The target is a bacterial DUF3090 family protein.

Target sequence: MAGPQNEFTQVTKFIPETFGEPGMRTFRINVDSASSTATIWLEKEQLRELSRAMQKLAEETSEVNEVISSPPTELEAAGLTTLDFKVERLAFGHNPETNMFIIDAHDLEDDFEAPTVRLWLTRTMINEFARTGLKIVNSGRPLCPLCEKPINSEGHYCVRKNGHRRVYPGEL

Starting binder: NDEEDNYTWVLIFGNVQKSMERYFERKKEQIEAAKTQEELDALLAKVEAAREVLKKFPKFAEMFESVLNTLVEAINERRKELAQ

Predicted starting complex, target first:
Amino acid sequence: MAGPQNEFTQVTKFIPETFGEPGMRTFRINVDSASSTATIWLEKEQLRELSRAMQKLAEETSEVNEVISSPPTELEAAGLTTLDFKVERLAFGHNPETNMFIIDAHDLEDDFEAPTVRLWLTRTMINEFARTGLKIVNSGRPLCPLCEKPINSEGHYCVRKNGHRRVYPGEL
Amino acid sequence: NDEEDNYTWVLIFGNVQKSMERYFERKKEQIEAAKTQEELDALLAKVEAAREVLKKFPKFAEMFESVLNTLVEAINERRKELAQ
Repeated sequence: MAGPQNEFTQVTKFIPETFGEPGMRTFRINVDSASSTATIWLEKEQLRELSRAMQKLAEETSEVNEVISSPPTELEAAGLTTLDFKVERLAFGHNPETNMFIIDAHDLEDDFEAPTVRLWLTRTMINEFARTGLKIVNSGRPLCPLCEKPINSEGHYCVRKNGHRRVYPGEL
Repeated sequence: NDEEDNYTWVLIFGNVQKSMERYFERKKEQIEAAKTQEELDALLAKVEAAREVLKKFPKFAEMFESVLNTLVEAINERRKELAQ
């Protein structure tokens, strides 16, 4: 009885995406695994927290180098699984014996024992996801090249460049 | 399970306490409705599986251990009722 409702063990696509206007953007995670897919909706700060946790755990476990031990599952042979949900609870883990990373994502029902989906992910996937996730989370405001502070739509005084006028997003 | 004892887990977000509270209410109702020892055996297995899930989140394990023990006691009392 303990176990995920869906288990993705042949992940081939694992990317964060964003849509919409600055300040009102929506965020999602797209997953392809064999013939199954998942679209997992989340908030900006949730994506930021996940991406940072991925960087931290990937760095902390960089000395573990194991062969992947999770074979493909029968799920794609039994038919397509298409998931589309807003995540309510998310845990991120690492199996040091196989050097695989794990995401347990729970939808709004939030079954305590059984995540809606468990994803098995490689270190390469985690690193690429975290890099892209932080990039899209931070992409709403460009950074000033001199002081590295964000430049918002109202401009930015950069004491290192000029001090008398604001630097606006279009000037970079 | 001993294999998952070696895993490193991080809770990124979510309300584990709320999820556990919903679980416990559901299990209490199921225990009270159980009519066979086989049903109670299955419920006990689920309660013990919940102990393993709490290992992923050690800061919650102490908080909820007494509640899990309460469910086991409720199962044992229901067993006695059904045996009469």

Every structure and binding outcome described here was computed, and none was measured.

## Trial 1: Positions 10, 11 and 12

V10T+L11A+I12E was predicted to be strongly deleterious relative to the starting binder, the current lead. In the binder's strand, Val10 and Ile12 had formed backbone hydrogen bonds with target Phe92 and Leu90, while Leu11 rested against target Arg89. Ile12 had also nestled among target Glu49, Leu50, Leu90 and Phe92. The variant could not be placed reliably, perhaps because glutamate suits neither those hydrophobic side chains nor the acidic Glu49.

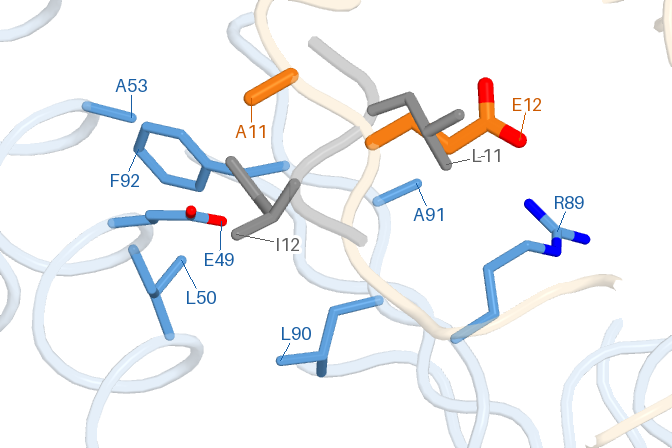
I12E and L11A near target Leu50, Arg89, Leu90 and Phe92, with old side chains gray, new ones orange and target residues blue. Throughout, dashed lines are the polar contacts of just the one model drawn; some don't hold up in repeat predictions, and the text doesn't count them.

## Trial 2: Positions 16 and 23

V16A+Y23W was predicted to be deleterious, leaving the binding mode uncertain. In the binder's first helix, Val16 had only grazed the target, whereas Tyr23 lay against target Phe112 and hydrogen-bonded to Glu113. Tryptophan is bulkier and lacks the hydroxyl, so it may have fitted this loop poorly.

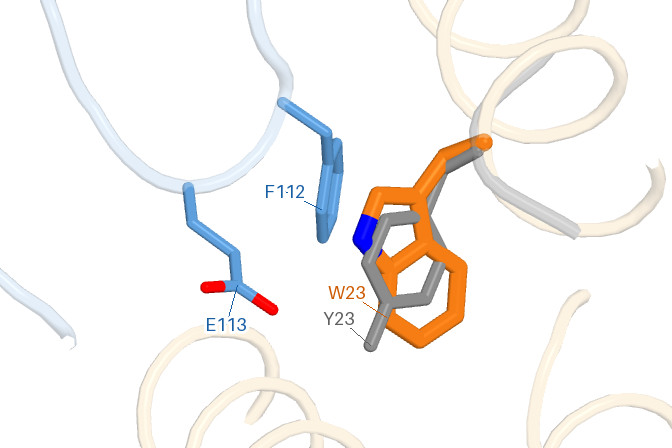
Y23W, overlaid on the earlier pose, beside target Phe112 and Glu113.

## Trial 3: Positions 19, 20 and 23

The prediction for S19E+M20L+Y23Q was strongly deleterious. Binder Ser19 had hydrogen-bonded to the backbone of target Asp110, and binder Met20 and Tyr23 had covered target Phe112. No dependable complex emerged, possibly because the substitutions brought negative charge to an acidic loop and removed an aromatic partner.

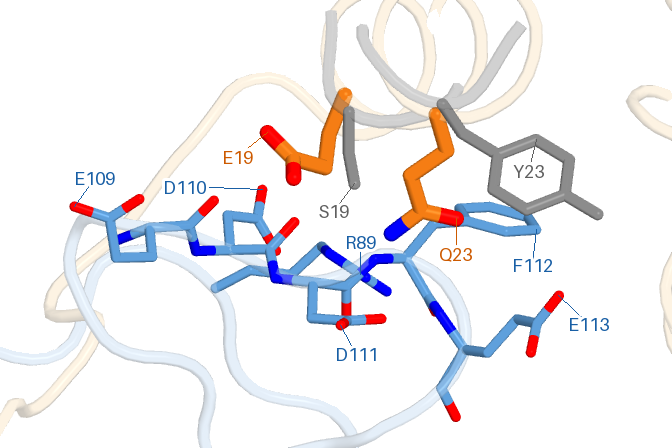
S19E and Y23Q, overlaid on the earlier pose, near target Asp110, Phe112 and Glu113.

## Trial 4: Positions 4, 12 and 46

E4S+I12E+K46E was also predicted to be strongly deleterious, with no trustworthy placement. It removed binder Glu4's salt bridge to target Arg118, again charged the hydrophobic position 12, and put an acid near target Glu113. Any of these could have contributed.

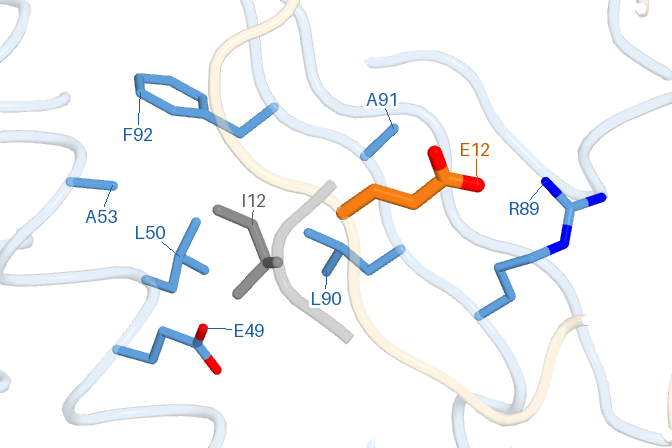
I12E among target Glu49, Leu50, Leu90 and Phe92.

## Trial 5: Positions 12, 22 and 23

A strongly deleterious effect was predicted for I12Y+R22Y+Y23L, and its interface remained unresolved. Tyrosine may have been too large for binder Ile12's niche. The other substitutions replaced side chains that had hydrogen-bonded to target Glu113 and the backbone of Glu109.

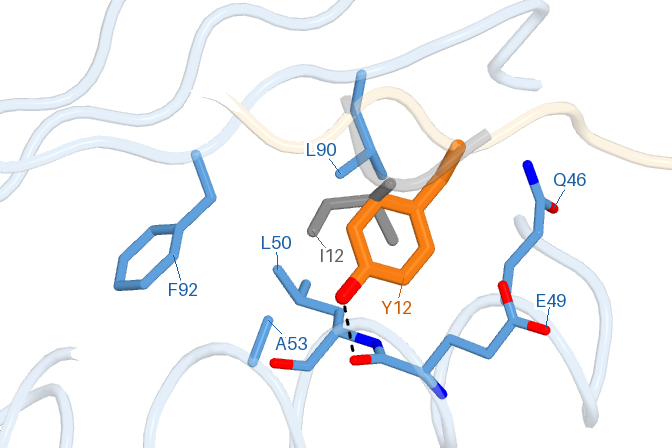
I12Y beside target Leu50, Leu90 and Phe92.

## Trial 6: Positions 3, 12 and 46

E3K+I12L+K46R was predicted to be deleterious. Its electrostatics looked attractive: binder Glu3 no longer sat near target Glu97, and binder Arg46 formed salt bridges with target Asp111 and Glu113. However, binder Leu12 leaned on target Arg89, giving up isoleucine's hydrophobic contacts and backbone bond to Leu90. Binder Phe13 also lost its packing with target Glu88 and Arg89. The disturbed strand probably outweighed the new charge pairs, suggesting that even a conservative substitution can be costly.

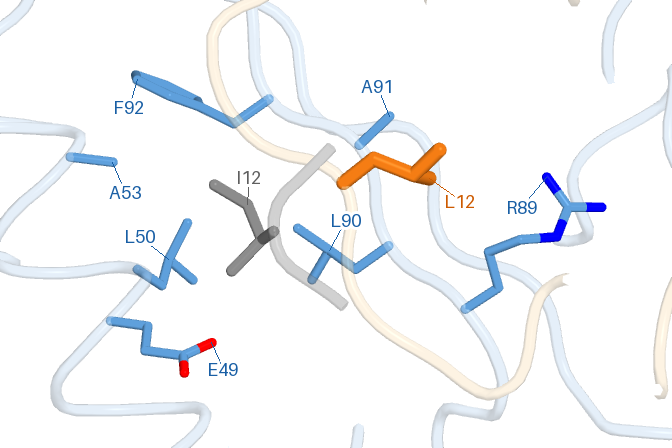
I12L near target Leu50, Arg89, Leu90 and Phe92.

## Trial 7: Positions 14, 19 and 23

G14R+S19Y+Y23I came out as strongly deleterious in the prediction, without a credible bound arrangement. Binder Gly14 had sat in a loop skimming target Glu88 and Arg89, where arginine might crowd the interface or restrict the backbone. The helix also lost the side chains that had bonded to target Asp110 and Glu113.

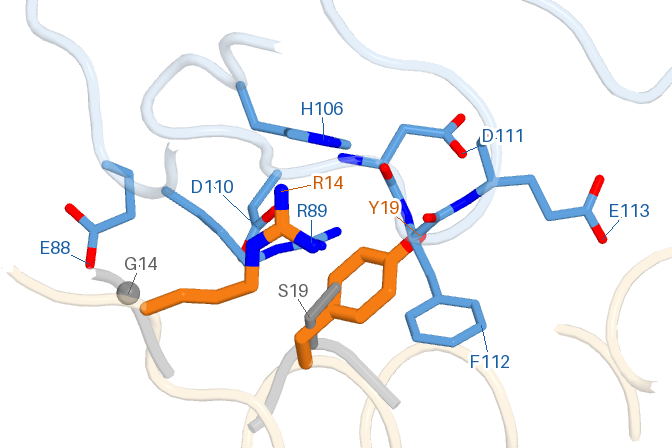
S19Y and G14R, overlaid on the earlier pose, near target Glu88, Arg89 and Asp110.

## Trial 8: Positions 8, 20 and 46

T8I+M20D+K46H was predicted to be strongly deleterious. Binder Thr8 had touched target Leu57 and paired with the His94 backbone, while binder Lys46 was peripheral. The new contacts were uncertain, but aspartate seems a poor replacement for methionine against the ring of target Phe112, amid acidic neighbors.

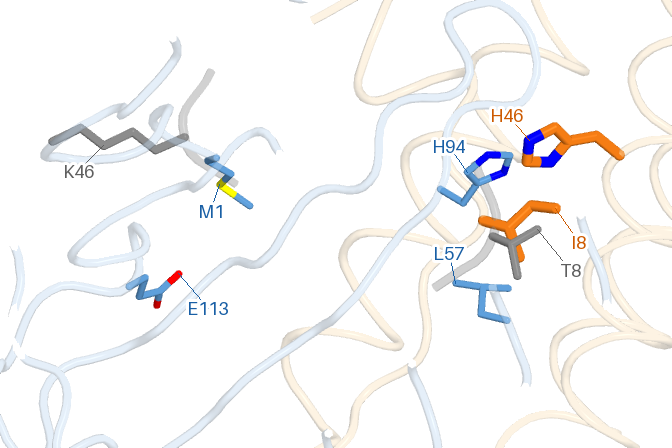
T8I and K46H with target Leu57, His94 and Glu113.

## Trial 9: Positions 22 and 23

For R22H+Y23K, the predicted effect was strongly deleterious, and no reliable complex formed. Histidine may not have reached the backbone of target Glu109 as arginine had. Lysine complemented the target loop's charge but probably could not replace tyrosine's ring against Phe112.

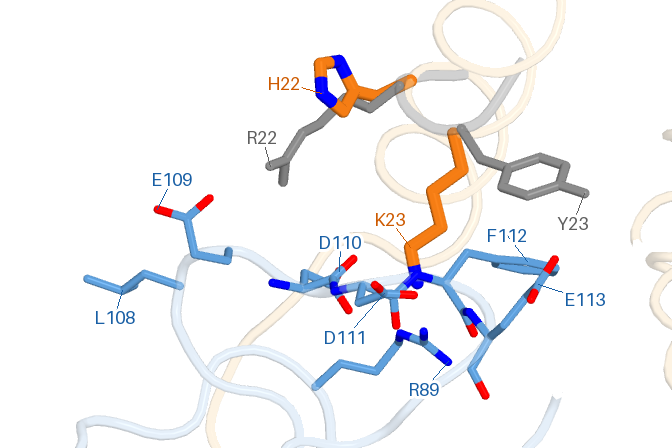
Y23K and R22H, overlaid on the earlier pose, near target Glu109, Phe112 and Glu113.

## Trial 10: Positions 3, 20 and 46

E3K+M20Y+K46R was predicted to be strongly deleterious. E3K and K46R had allowed a defined complex in trial 6, but this variant had none. Suspicion therefore fell on M20Y, whose rigid ring might fit against target Phe112 less easily than flexible methionine, although it was not tested alone.

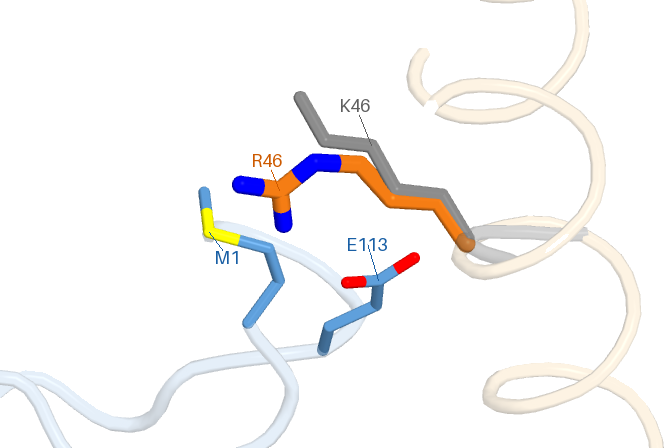
K46R, overlaid on the earlier pose, with target Met1 and Glu113.

## Trial 11: Positions 13, 23 and 50

F13A+Y23M+A50K was likewise predicted to be strongly deleterious, so the starting binder remained the current lead. Binder Phe13 had spread across target Gln46 and Val87 through Leu90, a surface alanine could hardly cover. The other substitutions altered the surroundings of target Phe112, and without a dependable model their effects could not be separated.

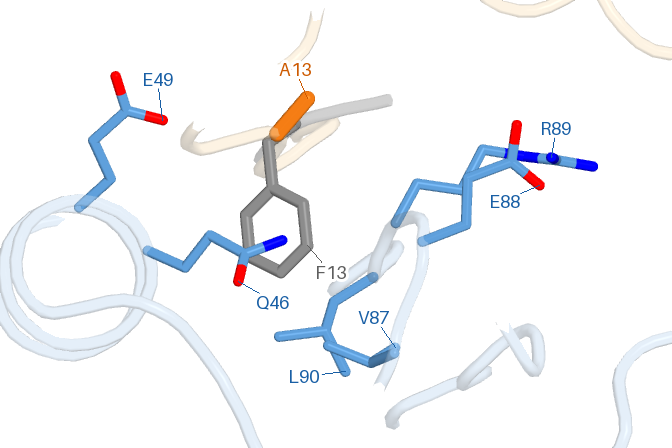
F13A beside target Gln46, Val87, Glu88, Arg89 and Leu90.

## Trial 12: Positions 3, 8 and 13

E3L+T8H+F13L was predicted to be strongly beneficial and became the current lead. Binder Leu3 removed a likely repulsion from target Glu97, binder His8 kept threonine's contacts with target Leu57 and His94, and binder Leu13 packed only against target Arg89.

The binder also shifted. Its Gly14 backbone gained a hydrogen bond to target Glu49, while its Ser19 and Arg22 engaged target Glu88 through a hydrogen bond and a salt bridge, respectively. These gains apparently outweighed the packing that binder Trp9 and Ile12 lost with target Asp104 and Phe92. No single substitution could be credited.

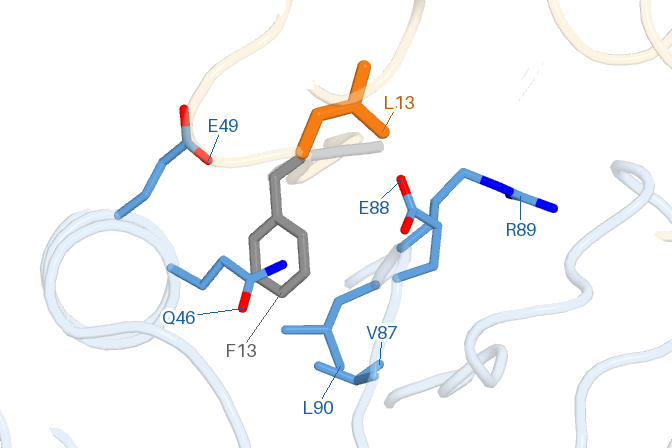
F13L near target Gln46, Glu88, Arg89 and Leu90.

## Trial 13: Positions 4, 14 and 46

Against the current lead, E4P+G14E+K46E was predicted to be strongly deleterious, with no convincing placement. Binder Glu4 had formed a salt bridge with target Arg118, and binder Lys46 with target Asp111 and Glu113. Besides removing those pairs, the substitutions plausibly introduced repulsion from that acidic loop and, at position 14, from target Glu49.

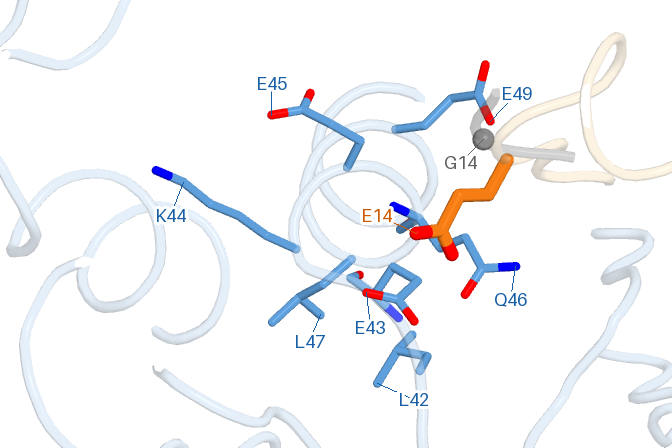
G14E, overlaid on the earlier pose, near target Glu45, Gln46 and Glu49.

## Trial 14: Positions 11 and 13

The prediction for L11Y+L13Y was strongly deleterious. Both binder leucines had rested on target Arg89. Tyr11 instead met target Ala91, and Tyr13 made only glancing contacts. Binder Gly14 traded its bond to target Glu49 for one to the Glu88 backbone, and binder Lys46 lost its bridge to target Asp111. The larger rings may have unsettled the fit.

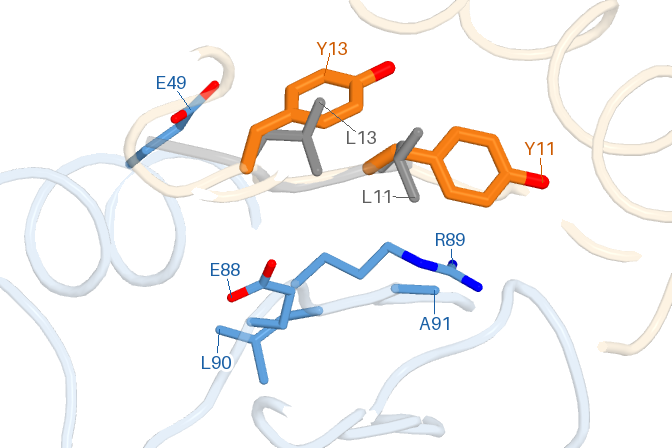
L13Y and L11Y with target Glu49, Glu88, Arg89 and Ala91.

## Trial 15: Positions 2 and 13

D2M+L13F was predicted to be beneficial and was carried forward. The restored binder Phe13 kept contact with target Arg89, reached Phe112 and hydrogen-bonded through its backbone to Gln46. Binder Leu11 moved from target Arg89 to Ala91, and binder Ala49 settled against target Glu113. Binder Met2 made no persistent contact, so phenylalanine offered the more visible explanation, though removing an aspartate near target Glu113 may also have helped.

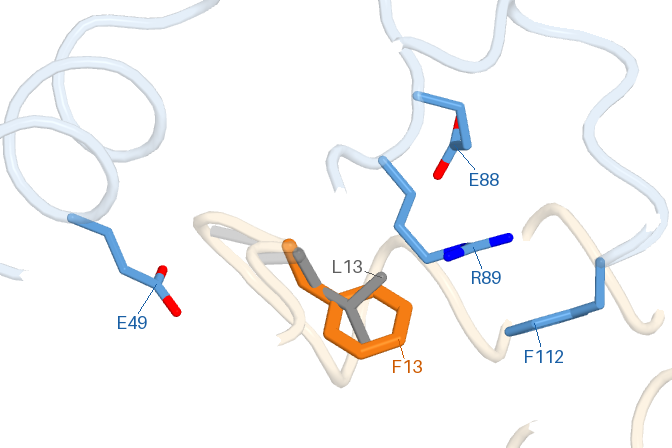
L13F beside target Glu49, Glu88, Arg89 and Phe112.

## Trial 16: Positions 1 and 4

N1E+E4Y was predicted to be deleterious and was not kept. Binder Asn1 had paired with the backbone of target Ala2 and touched Ala114, whereas Glu1 found no stable partner. Binder Tyr4 gained packing with target Met1 and Ala91 and a hydrogen bond to Asp104. These apparently did not offset the losses, which included the salt bridge to target Arg118 and binder Tyr7's contact with target Ile102.

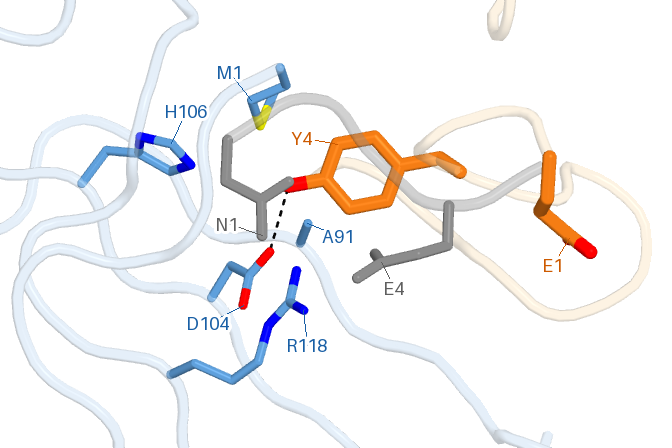
N1E and E4Y, with the old binder overlaid on the new pose, near target Met1, Ala91, Asp104 and Arg118.

## The resulting design

The best design came from trial 15 and was predicted to be far better than the start. It carried D2M+E3L+T8H, with position 13 back at phenylalanine.

Final binder: NMLEDNYHWVLIFGNVQKSMERYFERKKEQIEAAKTQEELDALLAKVEAAREVLKKFPKFAEMFESVLNTLVEAINERRKELAQ

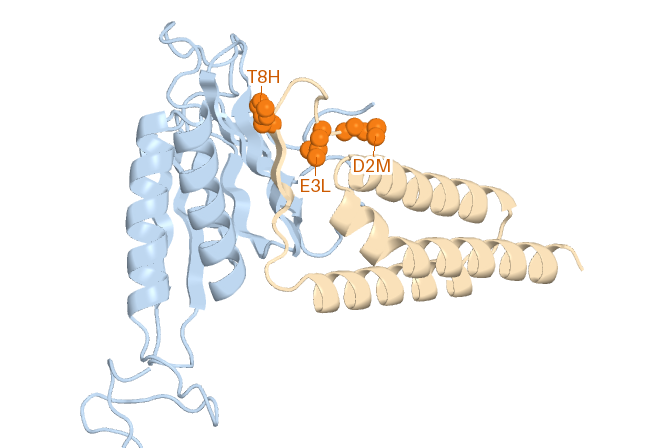
The final complex, with the target pale blue, the binder pale orange and side chains that differ from the start as orange spheres.

## What the predictions favor

Because substitutions always came in groups, preferences at single positions are inferences. The predictions favored a binder strand whose residues 8, 10 and 12 paired with the backbone of target His94, Phe92 and Leu90, supported by the binder's aromatic Tyr7 and Trp9. They favored isoleucine at 12, phenylalanine at 13 with leucine workable, and glycine at 14. Leu3 and His8 belonged to the largest gain.

Target Phe112 was best surrounded by nonpolar surfaces from binder Phe13, Tyr23, Ala50, Val53, Leu54 and Phe64. Complementary charges bordered these contacts: binder Glu4 with target Arg118, binder Arg22 with target Glu88, and binder Lys27 and Lys46 with the target's acidic loop. Binder Ser19 added a small hydrogen-bonding side chain.

The predictions disfavored variants that replaced binder Ile12, Met20 or Tyr23, enlarged Gly14 or Ser19, removed Glu4, or placed acids opposite the target's acidic residues.